The target, a secretion system C-terminal sorting domain-containing protein from Flavihumibacter sp. CACIAM 22H1: MLHHFESDFGTSLFYAFEVSTDSLLHQPVQEQPSVGLYPTMSAGPTTLDYFSNTAEKVTVRLVSDPGNQLVEEHIYENLKEGIFQYDLSYLPAQRYYVQVWVKGKMVFNKRLRIVFRQ

The starting binder, a nanobody: QVKLEESGGGSVQAGGSLRLSCAASGHISDFTVMGWFRQVPGKEREGVARINTLSGNTWYADSVRDRFTISQDNAKNTVYLQMNSLKLEDTAIYYCTLKEFPPNGPGPLYEVWGQGTQVTVSS

Predicted complex (target, then binder):
Amino acid sequence: MLHHFESDFGTSLFYAFEVSTDSLLHQPVQEQPSVGLYPTMSAGPTTLDYFSNTAEKVTVRLVSDPGNQLVEEHIYENLKEGIFQYDLSYLPAQRYYVQVWVKGKMVFNKRLRIVFRQ
Amino acid sequence: QVKLEESGGGSVQAGGSLRLSCAASGHISDFTVMGWFRQVPGKEREGVARINTLSGNTWYADSVRDRFTISQDNAKNTVYLQMNSLKLEDTAIYYCTLKEFPPNGPGPLYEVWGQGTQVTVSS
Repeated sequence: MLHHFESDFGTSLFYAFEVSTDSLLHQPVQEQPSVGLYPTMSAGPTTLDYFSNTAEKVTVRLVSDPGNQLVEEHIYENLKEGIFQYDLSYLPAQRYYVQVWVKGKMVFNKRLRIVFRQ
Repeated sequence: QVKLEESGGGSVQAGGSLRLSCAASGHISDFTVMGWFRQVPGKEREGVARINTLSGNTWYADSVRDRFTISQDNAKNTVYLQMNSLKLEDTAIYYCTLKEFPPNGPGPLYEVWGQGTQVTVSS
């Protein structure tokens, strides 16, 4: 092992490893979702696509840069696959991060630059 | 009505390669995802690979990651699955799929499945 992550991976992850390696080996492998964000430079419109083999609670967060402030949060309680269009033209022209969180893990973190139109 | 035309299956020795093709005809949108599922007799179908045909964003099952590559021909509404370093475990019926999504939201609205193509890997 193993990277020690901050609090979100610590004790819970180690407990899972120590409970049963046989169970982990015989269970369906939890697939990593695929996430795309396009375009990553926009006057407002951007699209997130999300694909997974399992339905999960998925949290999409938009975080400012600088400042690291949560700007928007979208929670999907039972998401397997989806394509989501956002219009962020109301936001200040600056850099942001789009994060996708599943099971307490950040599975996607992508820079998004909102620019002035025209 | 969308139709899928599959080709490329067959038999190969372990360690070998095959390429599957799937051509879509009919009306498709900018919110189309194409891909492959496979099924071993007696087991449930499992997703193998998917591609968002507009963005090119791909997904792979962990069991095939780094061995299989999904790609598309943007002029022909055709996707390909290049299968390298094939293992006995890859023996299955492979189904091409096409899923249409709403412009904003979870999906799919509907999906189309091909007839299936047998892939057999022998030692």

The site spans target strands carrying S34 to G36, Y38, D49, F51 and E81 to Q85, plus nearby loops. The nanobody's CDR2 loop faces target S34, Y38 and D49, while CDR3 follows the stretch from E81 to Q85, with CDR1 alongside. Numbering is sequential along each chain and follows no antibody scheme. All structures and outcomes here come from prediction, and none is measured. Each step makes swaps in the working design, the best binder so far.

The first step pairs F101G with P102I in CDR3. Binder F101 rests against target F51, E81, G82 and I83, while P102 only grazes I83. Is this variant predicted to bind worse than the working design? Yes, far worse, and both swaps are dropped. No reliable pose emerges. Removing a large ring from the interface is a plausible cause, though losing proline could also loosen the loop.

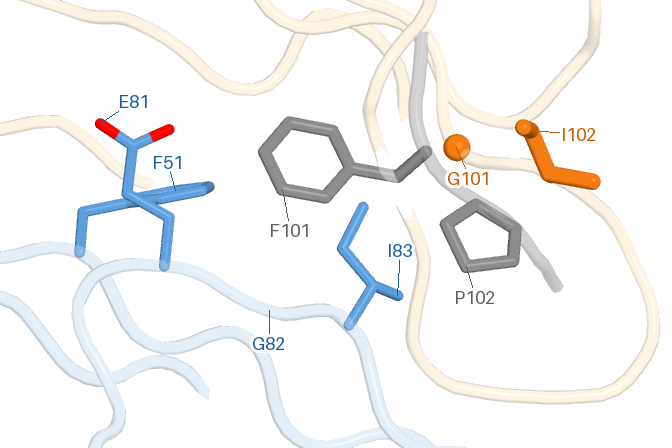
F101G and P102I are laid onto the earlier pose near target F51, E81, G82 and I83, with old side chains gray, new ones orange and target residues blue. Here and below, any dashes link polar atoms that lie close in one sampled model; the description keeps to bonds found in a majority of the models.

Next come N57H in CDR2 and G105P in CDR3. Binder N57 hydrogen-bonds to target S34 and D49, and G105 shares a backbone hydrogen bond with target I83. Do these swaps strengthen or weaken the predicted complex? They weaken it greatly and are discarded. The variant cannot be placed with confidence. Proline restricts the backbone and lacks an amide hydrogen, so it may distort CDR3, but neither swap is tested alone.

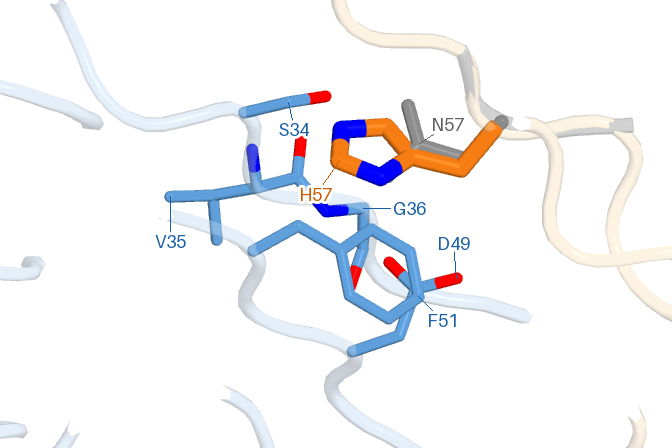
N57H is laid onto the earlier pose beside target S34, V35, G36, D49 and F51.

R50K in CDR2 arrives with P102F in CDR3. Binder R50 forms a salt bridge with target E81 and a hydrogen bond to target N53, while P102 brushes target I83. Is predicted binding gained or reduced? Gained, and both swaps enter the working design. K50 keeps the salt bridge and bonds to the backbone of target S52, while F102 makes no lasting contact. Binder G47, W59 and P103 gain contacts with target N53, S52 and Q85 respectively, as G105 loses its bond and P106 leaves target F84. The shorter cation may fit better, or CDR3 may settle differently without that proline.

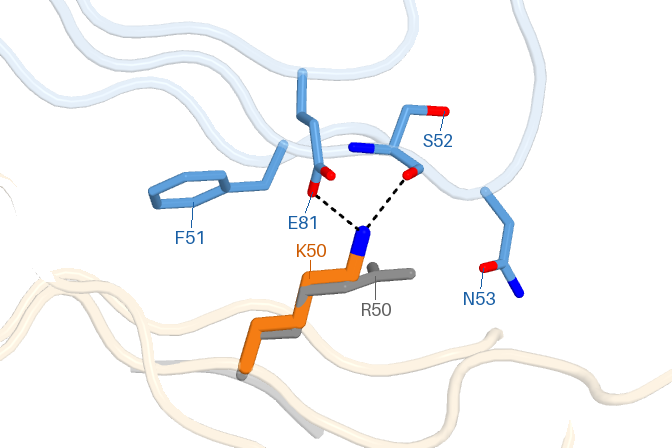
R50K is shown with target F51, S52, N53 and E81.

F101Y and P103I both alter CDR3. Binder F101 now lies over target E81, G82 and I83, and P103 meets target Q85. Is this variant expected to bind worse than the working design? Yes, much worse, so it is set aside. Y101 keeps the ring's contacts and adds a hydrogen bond to E81, and I103 still meets Q85, although binder F31 no longer does. These small changes do not explain so large a loss.

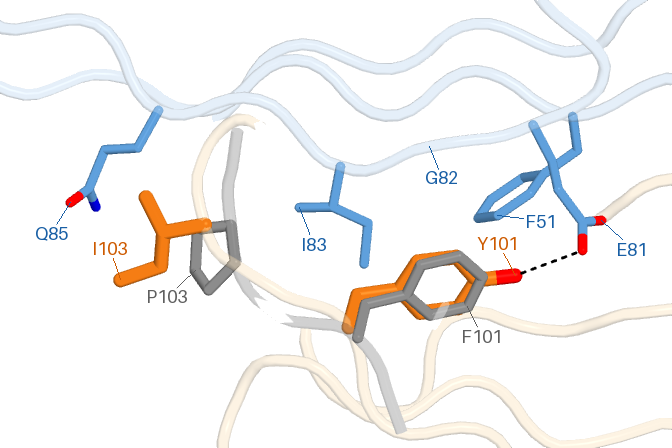
F101Y and P103I are shown with target F51, E81, G82, I83 and Q85.

The next step combines S55Y in CDR2 with F101Y. Binder S55 touches target Y38 and hydrogen-bonds to D49, while F101 covers target E81 to I83. Does the pair strengthen or weaken the modelled complex? It weakens it sharply, and the working design stands. There is no trustworthy pose to inspect. One possibility is that tyrosine is too bulky for the space serine occupies.

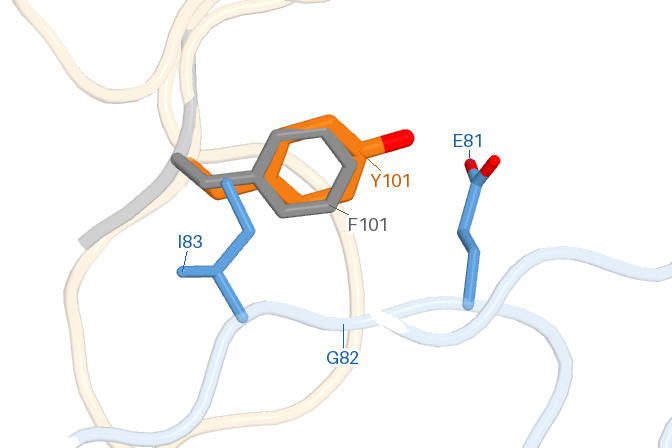
F101Y is laid onto the earlier pose beside target E81, G82 and I83.

S29F in CDR1 accompanies the reversal K50R. Binder S29 has no stable target contact, whereas K50 engages target E81 and the backbone of S52. Is computed binding gained or reduced? Greatly reduced, and neither swap stays. F29 also finds no steady partner. R50 now pairs with target D49 instead of E81 and leans on target F51, which binder N52 stops touching. The redirected charge may be costly, though an indirect effect of F29 remains possible.

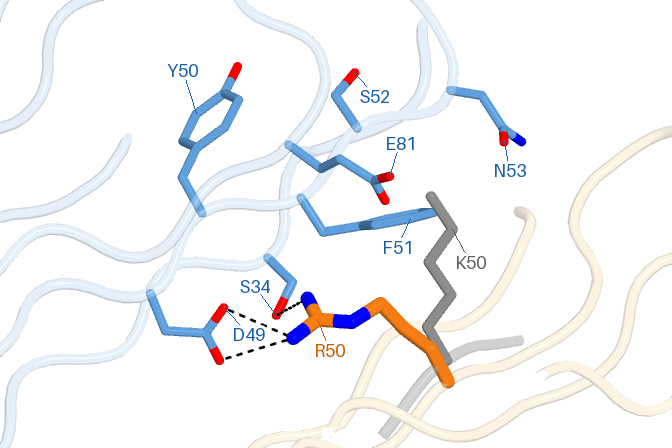
K50R is shown among target residues including D49, F51, S52 and E81.

Now N57M is tried with F101Y. Binder N57 hydrogen-bonds to target S34 and D49, and F101 sits against target E81 to I83. Is the variant predicted to bind worse than the working design? Yes, by a wide margin, and it is dropped. M57 touches target S34, V35, D49 and F51 but forms neither hydrogen bond, while Y101 again bonds to E81. Covering polar target groups without offering them a partner may cost more than the extra packing returns.

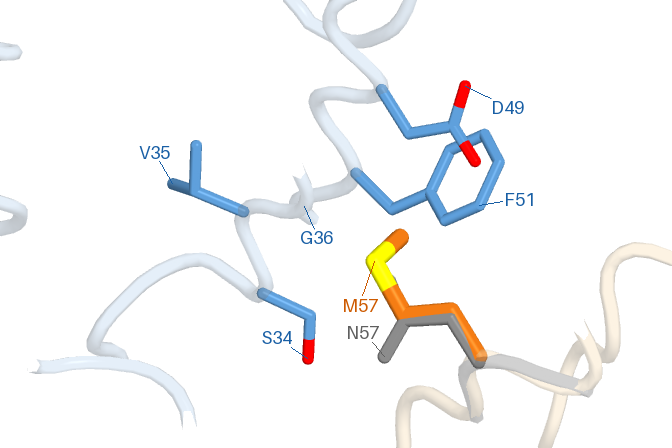
N57M is shown near target S34, V35, G36, D49 and F51, with the old binder laid onto the new pose.

L54Y and N57H both fall in CDR2. Binder L54 scarcely reaches target Y38, and N57 bonds to target S34 and D49. Do the swaps strengthen or weaken the predicted complex? They strengthen it, and both are carried forward. Y54 settles against Y38. H57 preserves the hydrogen bonds while lying against target S34, V35, G36, D49 and F51. Binder K50 also gains contact with F51, though S55 loses its bond to D49. Both rings probably fill out the interface, with histidine supplying the polarity methionine lacks. This makes G105P the likelier culprit in the earlier pairing with N57H.

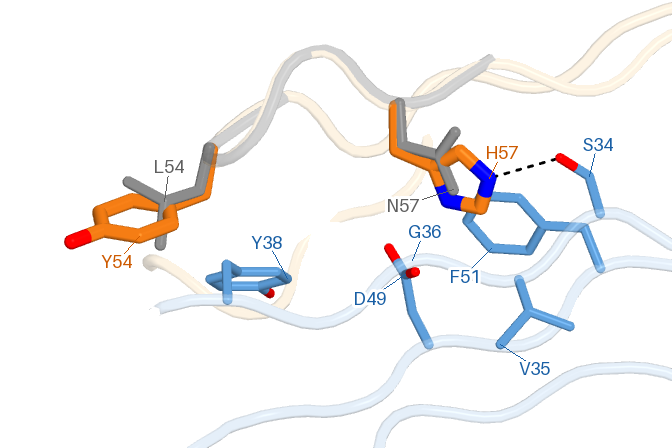
N57H and L54Y are shown near target S34, V35, G36, Y38, D49 and F51, with the old binder laid onto the new pose.

T58E in CDR2 comes with N104Q in CDR3. The backbone of binder T58 hydrogen-bonds to target S34, and N104 bonds to the backbone of target Q85. Is predicted binding gained or reduced? Reduced, so the working design is unchanged. E58 only skims S34, and Q104 only skims target I83. Binder K99 and G107 gain interactions with target E81, but these apparently fail to make up for the lost hydrogen bonds.

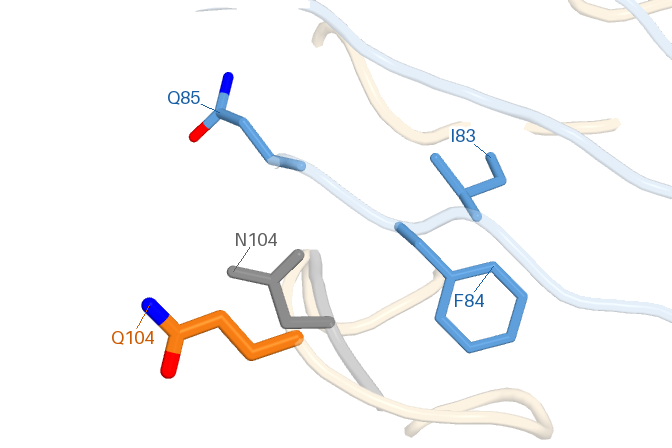
N104Q is shown with target I83, F84 and Q85.

F31Y in CDR1 is paired with K50Y. Binder F31 contacts target I83 and Q85, while K50 touches target F51, bonds to S52 and forms a salt bridge with E81. Is this variant expected to bind worse than the working design? Yes, far worse, and it is discarded. Its placement is uncertain. Replacing a slender cation with a broad neutral ring removes the salt bridge and may crowd the site, although F31Y could contribute.

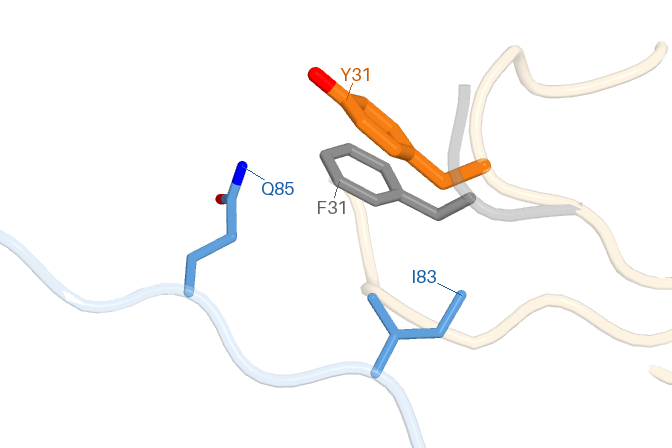
F31Y is laid onto the earlier pose beside target I83 and Q85.

Another step joins F101Y to G105T. Binder F101 covers target E81 to I83, and G105 lightly brushes target G82, I83 and F84. Does this pair strengthen or weaken the computed complex? It does neither appreciably, and is not adopted. Y101 retains the packing and bonds to E81, while T105 has no persistent contact. Tyrosine seems tolerable here, suggesting that its earlier partners, P103I, S55Y and N57M, drove those losses, though the working design has since changed.

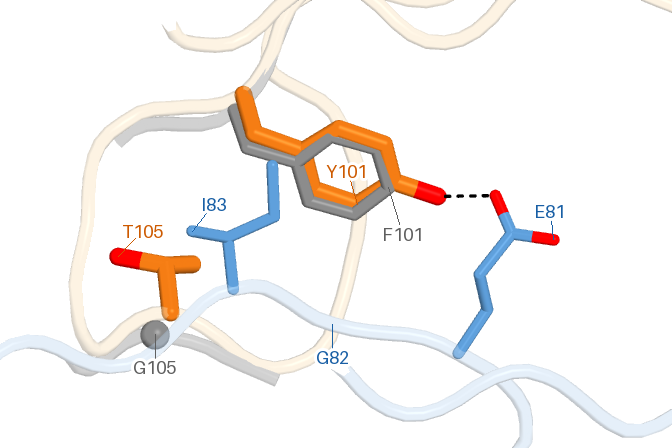
F101Y and G105T are shown with target E81, G82 and I83.

The reversal Y54L comes with K99G in CDR3. Binder Y54 lies against target Y38, and K99 forms a salt bridge with target E81. Is modelled binding gained or reduced? Severely reduced, and both swaps are rejected. No dependable pose is found. Since earlier designs dock with leucine at 54, losing the charge at 99 is the stronger suspect.

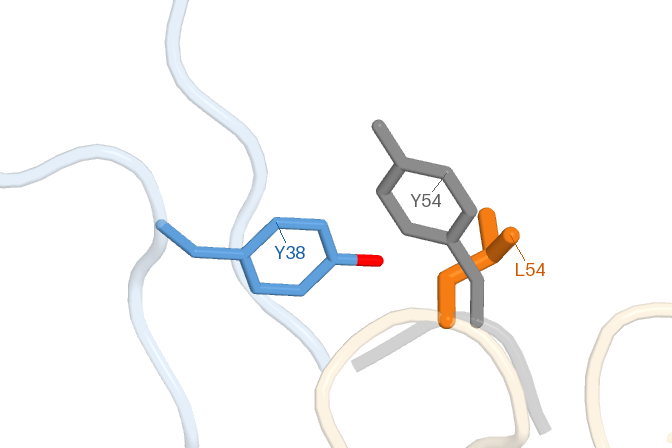
Y54L is laid onto the earlier pose beside target Y38.

F31T is tried alongside G105H. Binder F31 meets target I83 and Q85, while G105 just grazes target G82 to F84. Is the variant predicted to bind worse than the working design? No, it is about equivalent, and the working design stays. T31 touches only I83, and H105 remains as peripheral as glycine. Binder D62 and G107 gain backbone hydrogen bonds to target E31 and E81 respectively. Either the ring at binder position 31 matters little, or these gains offset its removal.

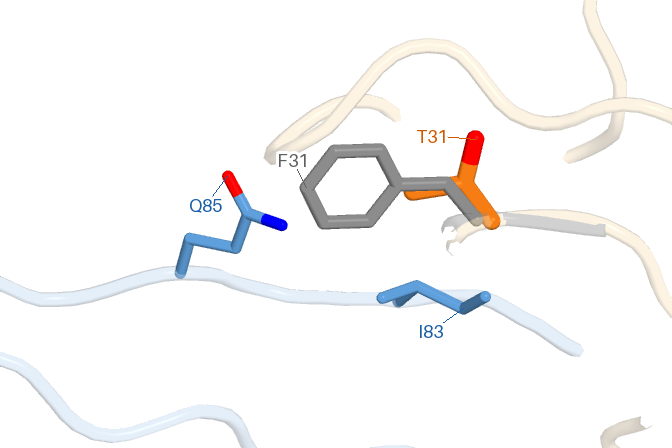
F31T is shown with target I83 and Q85.

The reversal H57N is combined with N104G. Binder H57 bonds to target S34 and D49 and also touches V35, G36 and F51, while N104 bonds to the backbone of target Q85. Do the swaps strengthen or weaken the predicted complex? They weaken it and are not kept. N57 holds the hydrogen bonds but nestles only against D49, and G104 makes a backbone bond with target I83. Binder S55 and G107 regain bonds, while F31 leaves target Q85 and K50 leaves target F51. Thinner packing plausibly accounts for the decline.

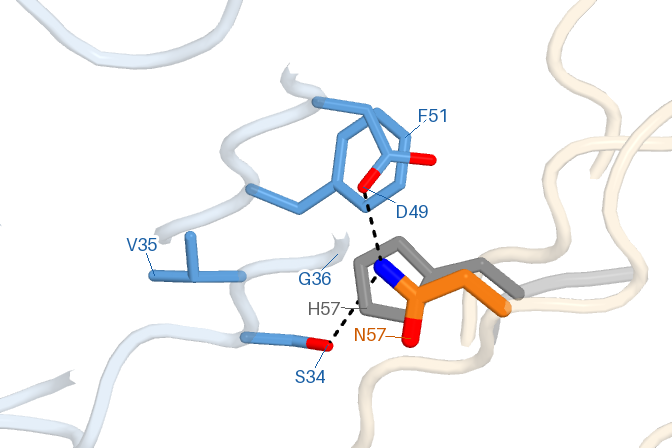
H57N is shown with target S34, V35, G36, D49 and F51.

F31L comes together with S55N. Binder F31 rests on target I83 and Q85, and S55 on target Y38. Is expected binding gained or reduced? Reduced, so neither swap is retained. L31 keeps only I83, N55 still touches Y38, and binder H57 loses contact with target G36. Because the threonine variant also gives up Q85 without a clear penalty, the larger residue at 55 may be responsible, perhaps by nudging CDR2.

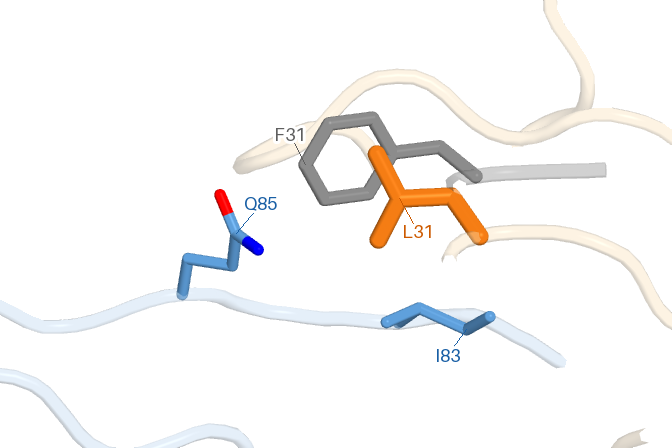
F31L is shown with target I83 and Q85.

F101L and G105I both change CDR3. Binder F101 spans target E81 to I83, and G105 sits at the fringe of target G82 to F84. Is this variant predicted to bind worse than the working design? Yes, much worse, and it is dropped. L101 keeps G82 and I83 but loses E81, and I105 merely brushes F84. Although binder G107 gains a backbone bond to E81, Y54 loses target Y38 and W59 loses target P33. An aromatic ring at 101 may help seat the whole binder, though I105 could share the blame.

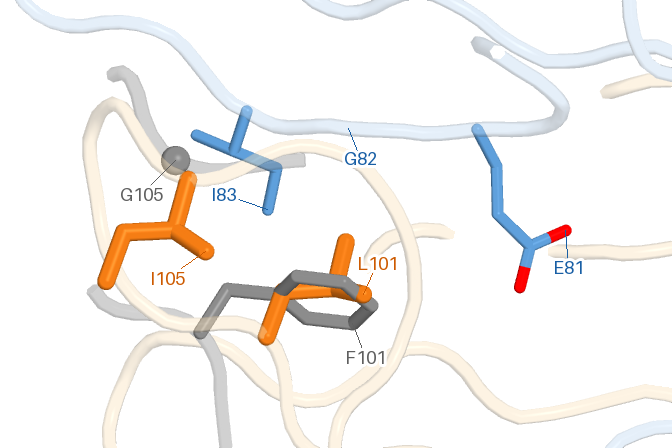
F101L and G105I are shown with target E81, G82 and I83.

The best design overall carries R50K, L54Y, N57H and P102F. Its interface is modelled with confidence, and it is predicted to bind far better than the start.

Its sequence: QVKLEESGGGSVQAGGSLRLSCAASGHISDFTVMGWFRQVPGKEREGVAKINTYSGHTWYADSVRDRFTISQDNAKNTVYLQMNSLKLEDTAIYYCTLKEFFPNGPGPLYEVWGQGTQVTVSS

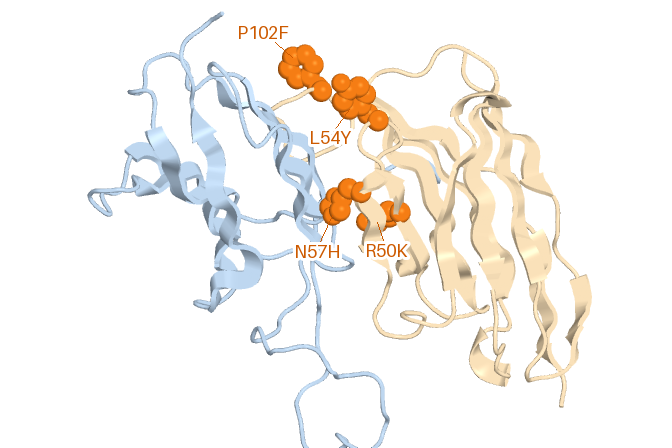
The whole final complex shows the target in pale blue and the binder in pale orange, with side chains that differ from the start as orange spheres.

For this target, the predictions favor a CDR2 that adds packing while keeping polar groups paired. That means histidine at binder position 57, bonding to target S34 and D49, together with tyrosine at 54 against target Y38 and a small serine at 55. They also favor lysines at binder positions 50 and 99 facing target E81, and an aromatic ring at 101 over target E81 to I83, where tyrosine shows no clear advantage over phenylalanine. The hydrogen bonds from binder T58 and N104 appear worth keeping. Binder V33, N52 and W59 surround target F51 but are never varied, and F102 is retained without a steady contact of its own.

The predictions disfavor variants that remove either lysine, enlarge binder position 55, put a nonpolar chain at 57 or strip the ring from 101. Positions 31 and 105 seem more forgiving, though introducing proline at 105 or removing it at 103 accompanies large predicted losses. Since the swaps come in pairs, each single-position preference remains an inference.